# Nanobody variants against Polaribacter dihydroorotase

Target, dihydroorotase from Polaribacter (possibly a single domain): MKSYLITVLIVLGSLSLNAQETKIEVKKGDIFEIVKPSGNNYKHINFPRKNIILKKGGVLTNQTVNGKEVIVTKVTKKNNGSTKIKVKPTDGTGFYKVIKSVSINFEEAIKSGEIRVKEDS

Starting nanobody, numbered sequentially like the target: QVQLQESGGGLVQTGGSLRLSCKASGRIFNSFLMAWSRQAPGKQREFVASILWINDRGYYSGSVKGRFTVSRDNAKETVYLQMNDLKPEDSAVYYCAAEKGGFDDDSPYLSYYWGRGTQVTVSS

Folding the sequences together gives this model.
Amino acid sequence: MKSYLITVLIVLGSLSLNAQETKIEVKKGDIFEIVKPSGNNYKHINFPRKNIILKKGGVLTNQTVNGKEVIVTKVTKKNNGSTKIKVKPTDGTGFYKVIKSVSINFEEAIKSGEIRVKEDS
Amino acid sequence: QVQLQESGGGLVQTGGSLRLSCKASGRIFNSFLMAWSRQAPGKQREFVASILWINDRGYYSGSVKGRFTVSRDNAKETVYLQMNDLKPEDSAVYYCAAEKGGFDDDSPYLSYYWGRGTQVTVSS
Repeated sequence: MKSYLITVLIVLGSLSLNAQETKIEVKKGDIFEIVKPSGNNYKHINFPRKNIILKKGGVLTNQTVNGKEVIVTKVTKKNNGSTKIKVKPTDGTGFYKVIKSVSINFEEAIKSGEIRVKEDS
Repeated sequence: QVQLQESGGGLVQTGGSLRLSCKASGRIFNSFLMAWSRQAPGKQREFVASILWINDRGYYSGSVKGRFTVSRDNAKETVYLQMNDLKPEDSAVYYCAAEKGGFDDDSPYLSYYWGRGTQVTVSS
């Protein structure tokens, strides 16, 4: 018990003391899963506005995007060091039935849990 | 203008196998994604399997995973759906589809080329 707790504190202390940023590299062809939004809506996945989705014949339920596996088709590094990616669903069903691709603010989406690495199984 | 043609459908007994073929020409074969969907009478069209151009990986609906295999042959410009251990619930018209645009296509809206479909009937 004590050695387990000491190990946990050492790990947490190291992160606090060093304040190191963990860089997650992303490239074309990488696969992620869209999970639940971090609030009422996705904050870091840049879906079109609701009226545009409806105008194109789409549906506005998060059930059409939650759990989707997506593949990275484009990676853009911004001047401030942040990364924007473009993604498409791997099953061809689109987002909200009609949206082919969206951009994601990658680091924020990972940190917030809106996307995660998809295990190959 | 539509350049997707399915073949290989037919009547088969429960537990049997069929292989569907989808011939696609030129740029359509090199779409970001090619897929199989199916539609039974009175039901909505549903996703069956897809194959990505970039990595040749197959993706499957839960109802067919482990029984169906999607593949492609670049020399023949053909995508296949190998269907094993067929069940009466698999009876449907099977459609081949290709997403409009290649891997690098930036357009925001989903659109497909569709084939005419091939009937699969699984008898009890």

All structures and binding outcomes here are computed predictions, not measurements.

1. Y109N changes a CDR3 tyrosine that rests against the target's K56 and I99. The variant comes out behind the starting design in the prediction. N109 hydrogen-bonds to K56 but no longer reaches I99, and the binder's L110 loses its backbone hydrogen bond with target V98 and its contact with T93. A small amide probably cannot replace the ring's nonpolar surface.

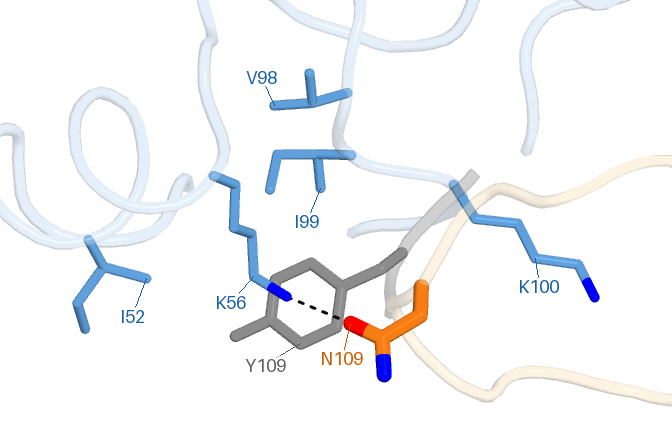
Y109N near target K56, V98 and I99, with the old side chain gray, the new one orange and target residues blue. These views use one predicted model apiece and draw its polar contacts as dashes; the text goes by what most predictions agree on, which may be fewer bonds.

2. E99D shortens a CDR3 acid that forms salt bridges with the target's K88 and K100. It outperforms the baseline in silico and is carried forward. D99 keeps only the K100 bridge, and a few neighboring contacts go. However, the binder's F103 gains target I71 and a backbone hydrogen bond to K88, while framework F47 reaches target T93. The shorter acid may let the loop settle more favorably.

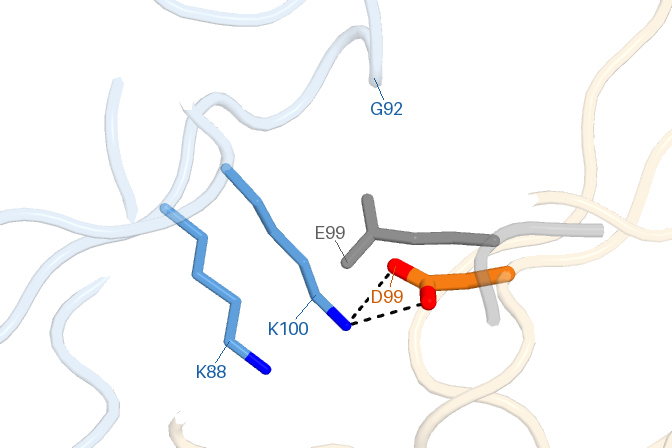
E99D with target K88, G92 and K100.

3. F103Y adds a hydroxyl to a CDR3 ring that lies against target K28, I71 and T73 and whose backbone bonds to K88. The variant is expected to be a weaker binder than the baseline. Y103 holds no persistent contact with the target, suggesting that the site accommodates a plain phenyl ring more readily than one with a polar tip.

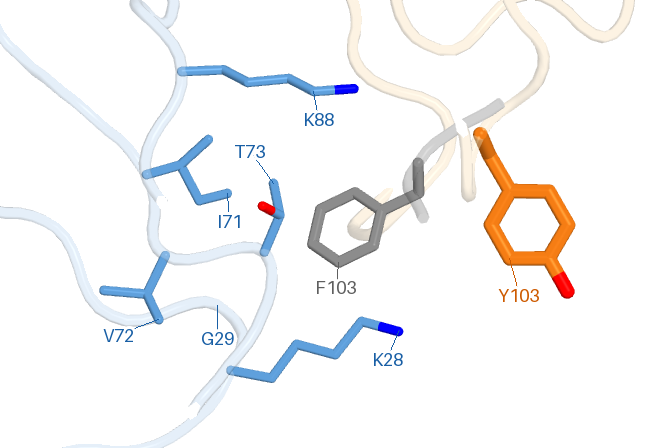
F103Y with target K28, I71, T73 and K88.

4. P108D replaces a CDR3 proline that shares a backbone hydrogen bond with target K100. In the prediction, it falls behind the baseline. D108 keeps that bond and adds a salt bridge to target K86, so the contacts do not explain the result. Proline's restraint on the loop may be worth more than an extra charge pair.

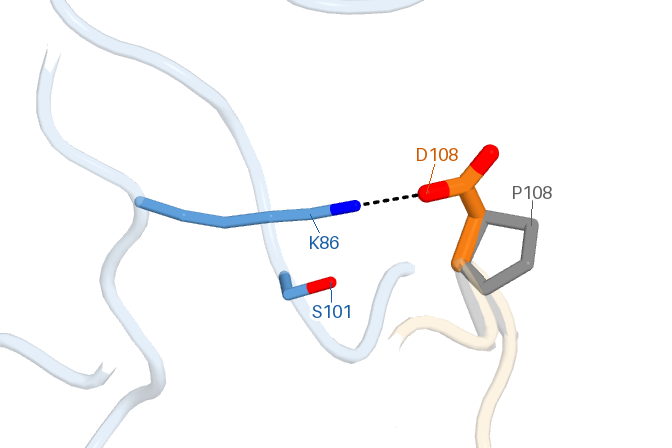
P108D with target K86 and S101.

5. D105N neutralizes a CDR3 aspartate that pairs with target K100 and bonds through its backbone to K88. This variant underperforms the baseline by a wide margin in silico. No reliable binding arrangement emerges. Asparagine is about the same size but cannot form a salt bridge, so the lost charge is a likely contributor.

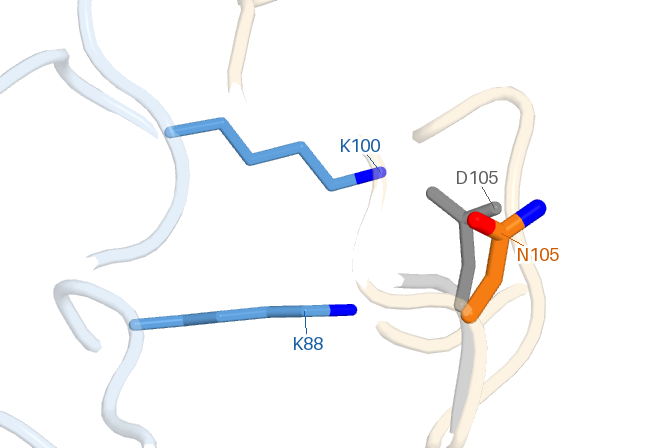
D105N with target K88 and K100.

6. Y59R changes a CDR2 tyrosine that hydrogen-bonds to target E69 and leans on both E69 and T90. The variant comes out ahead in the prediction and becomes the baseline, now E99D/Y59R. R59 forms a salt bridge with E69, hydrogen-bonds to T90 and extends its contact to D91. A long, positive side chain plausibly suits this acidic patch better than a neutral ring.

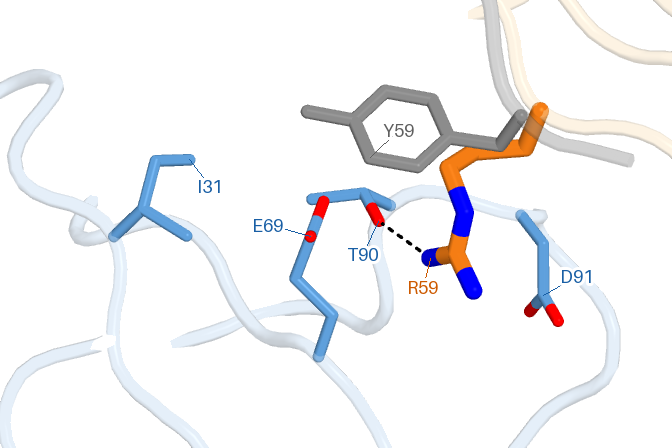
Y59R with target E69, T90 and D91.

7. F103S removes the CDR3 ring that covers target K28, I71 and T73. The variant is expected to be a much weaker binder than the baseline. The model cannot place it on the target with confidence. Serine offers little nonpolar surface and, taken with the tyrosine result, this points to a preference for a bulky, wholly hydrophobic side chain.

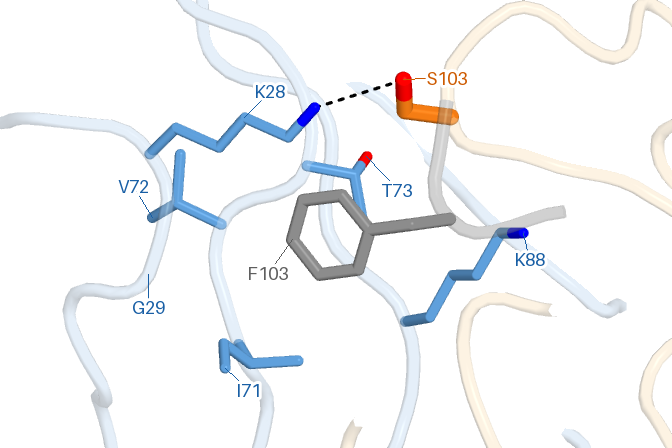
F103S with target K28, I71 and T73.

8. L110R changes a CDR3 leucine that nestles against target G94, V98 and K100 and shares a backbone hydrogen bond with V98. It lands far behind the baseline in the prediction, and no dependable complex is found. Arginine would bring a positive charge beside target K100 and onto the nonpolar V98, both probably unfavorable.

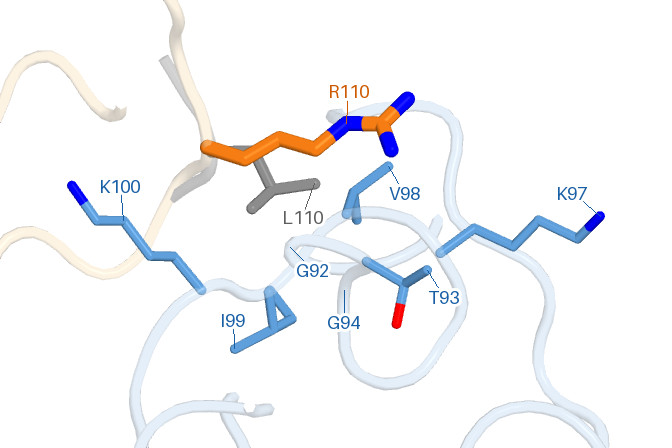
L110R with target G94, K97, V98 and K100.

9. L33S shrinks a CDR1 leucine that sits against target D91 and G92. In silico, the variant strongly underperforms the baseline. S33 only grazes G92, and the binder's R59 loses its hydrogen bond to target T90. Leucine likely provides a close fit against this target loop that serine is too small to match.

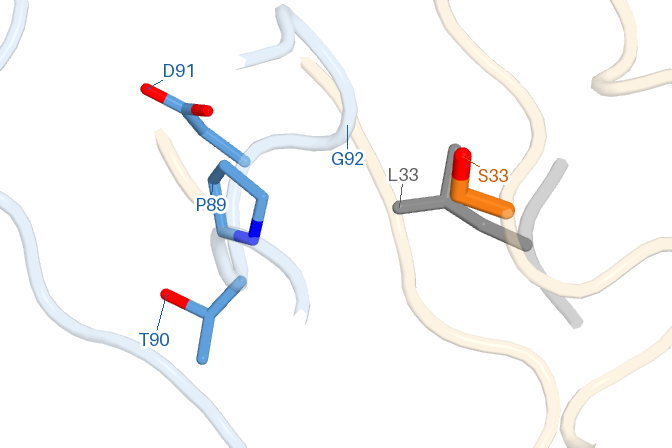
L33S with target T90, D91 and G92.

10. Y109D puts an acid in place of the CDR3 ring that contacts target K56 and I99. A much weaker binder than the baseline is expected. D109 makes a salt bridge with K56 but gives up I99, and the bonds from binder L110 to target V98 and from binder R59 to target T90 disappear. As with asparagine, a polar link to K56 seems a poor trade for hydrophobic contact.

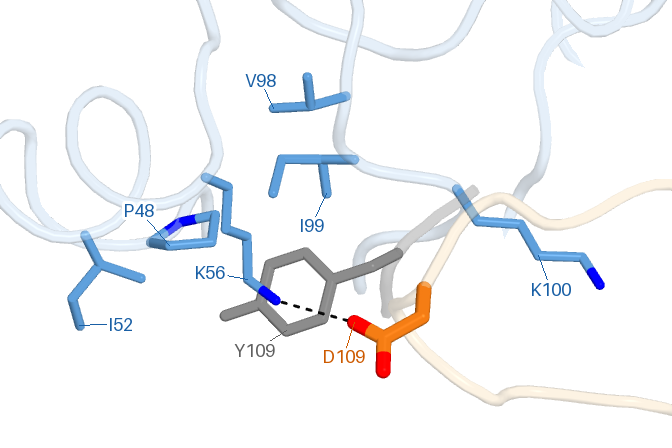
Y109D with target K56, V98 and I99.

11. L33F enlarges the CDR1 leucine beside target D91 and G92. The prediction puts this variant far behind the baseline. F33 still meets G92 but not D91, a modest difference that does not account for so large a drop. Since both a smaller and a larger residue fare poorly, leucine's particular shape may be what counts.

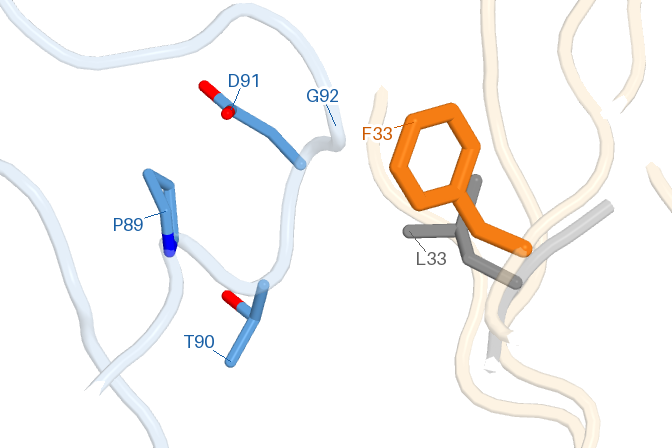
L33F with target D91 and G92.

12. S107P changes a CDR3 serine that only brushes target K100 and S101. It underperforms the baseline heavily in silico, and its position on the target is left uncertain. Serine's slight contacts cannot explain this. A second proline directly before the binder's P108 may distort the stretch of backbone that pairs with the target.

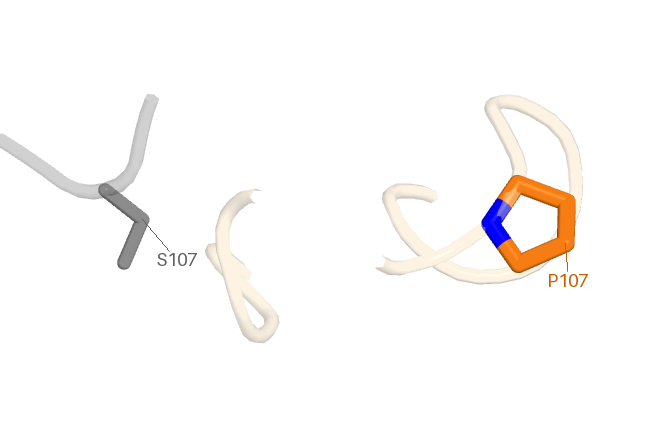
S107P, with the variant overlaid on the baseline's pose and no target residue near enough to draw.

13. F32L/S50I/L110P alters all three CDRs. F32 rests on target I71 and K88, S50 contacts D91 and bonds to the T90 backbone, and L110 pairs with the V98 backbone while also touching G94 and K100. The variant comes out far behind the baseline in the prediction, with no trustworthy docking. Isoleucine lacks serine's hydroxyl and proline lacks a backbone NH, so hydrogen bonds could be lost at both sites, but the three effects cannot be separated.

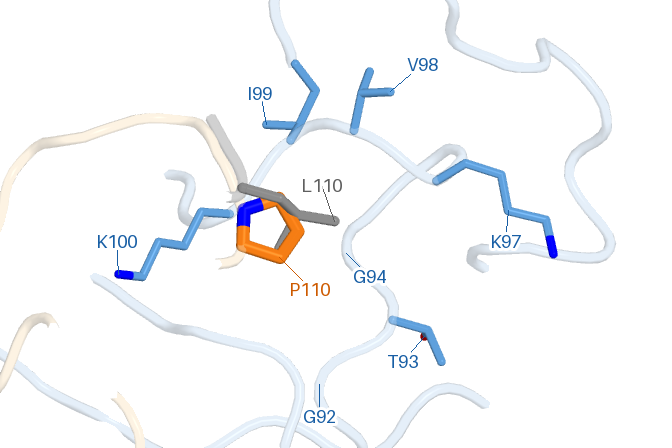
L110P with target G94, V98 and K100.

14. D105E lengthens the CDR3 acid that engages target K88 and K100. The variant is expected to be a far weaker binder than the baseline. E105 retains both the backbone bond to K88 and the salt bridge to K100, so the contacts offer no explanation. Read alongside D105N, this suggests that the position needs aspartate's short reach as well as its charge.

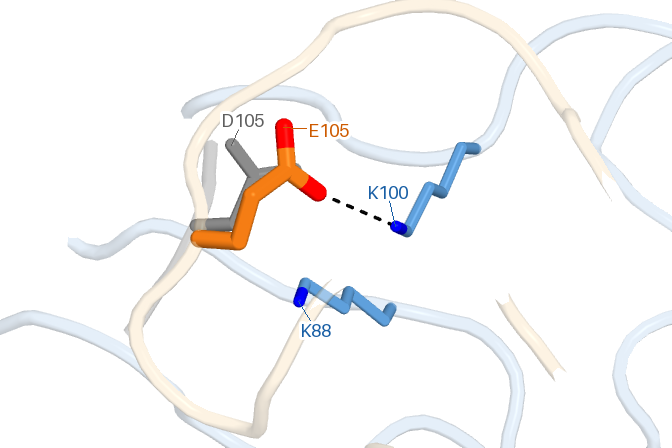
D105E with target K88 and K100.

15. D105E/L110R/Y112G changes three CDR3 residues. D105 engages target K88 and K100, L110 lies against G94, V98 and K100, and Y112 hydrogen-bonds to the G92 backbone. The combination trails far behind the baseline in the prediction and yields no convincing bound structure. D105E and L110R each did badly alone, so the result says little about Y112G.

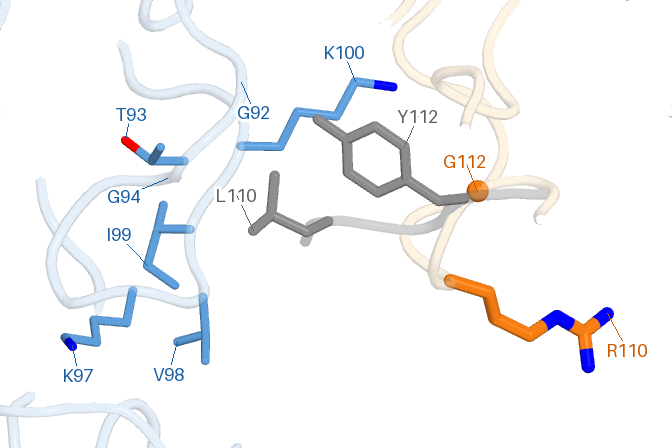
L110R and Y112G near target G92, V98 and K100, with the variant overlaid on the baseline's pose.

16. D56G/Y109W/Y112L changes one CDR2 and two CDR3 residues. The binder's D56 has no lasting target contact, Y109 rests on target K56 and I99, and Y112 bonds to the target's G92 backbone. The variant outperforms the baseline in silico and replaces it. W109 keeps K56 and I99 and spreads onto target P48, I52 and V98, while G56 stays clear of the target and L112 only skims G92. The binder's L110 trades target G94 for G92 and T93, and its L33 and R59 lose contact with target D91. Broader hydrophobic coverage by tryptophan fits the losses seen with asparagine and aspartate, but none of these three changes is tested alone, so the credit cannot be assigned.

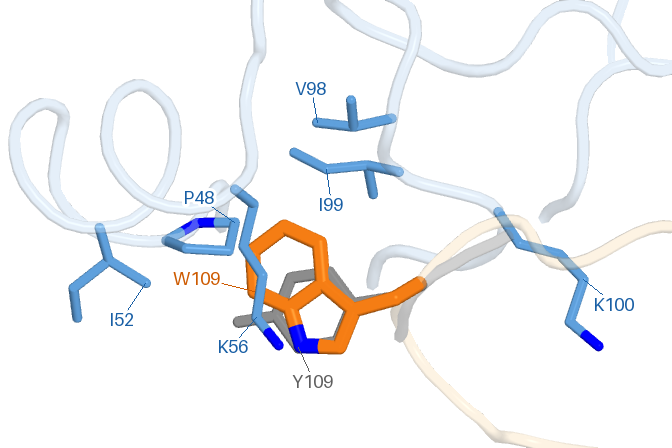
Y109W with target P48, I52, K56, V98 and I99.

The best design carries D56G/Y59R/E99D/Y109W/Y112L. It is expected to be a much stronger binder than the starting nanobody, and its interface is predicted with confidence.

Final sequence: QVQLQESGGGLVQTGGSLRLSCKASGRIFNSFLMAWSRQAPGKQREFVASILWINGRGRYSGSVKGRFTVSRDNAKETVYLQMNDLKPEDSAVYYCAADKGGFDDDSPWLSLYWGRGTQVTVSS

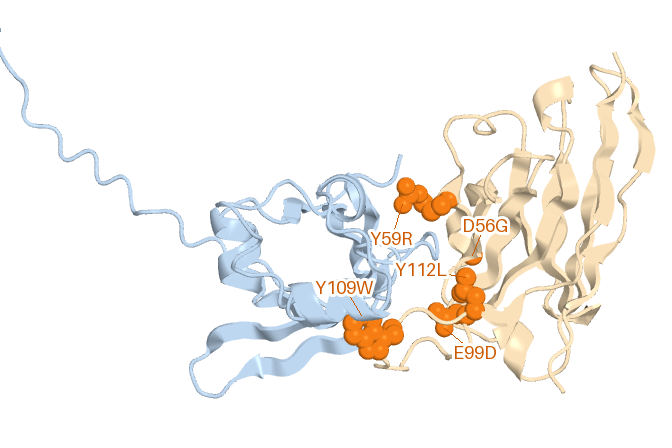
The final complex, with the target pale blue, the binder pale orange and side chains that differ from the start shown as orange spheres.

Against this target, the predictions favor an interface carried largely by CDR3, with nonpolar anchors and short acids. The binder's F103 covers target K28, I71 and T73. A large aromatic at 109 covers target K56 and I99, with tryptophan also reaching P48, I52 and V98. Binder P108 and L110 pair with the target backbone at K100 and V98. Aspartate is preferred to glutamate at binder positions 99 and 105, both facing target K100, while D104, never varied, pairs with target K28.

Outside CDR3, the predictions favor leucine at binder position 33 against target G92, and arginine at 59, which joins R57 in pairing with target E69. They argue against small polar residues at 33, 103 or 109, aromatic bulk at 33, tyrosine at 103, a neutral amide at 105, proline at 107 and arginine at 110. They also discourage giving up P108 or the ring at 109 for an extra salt bridge.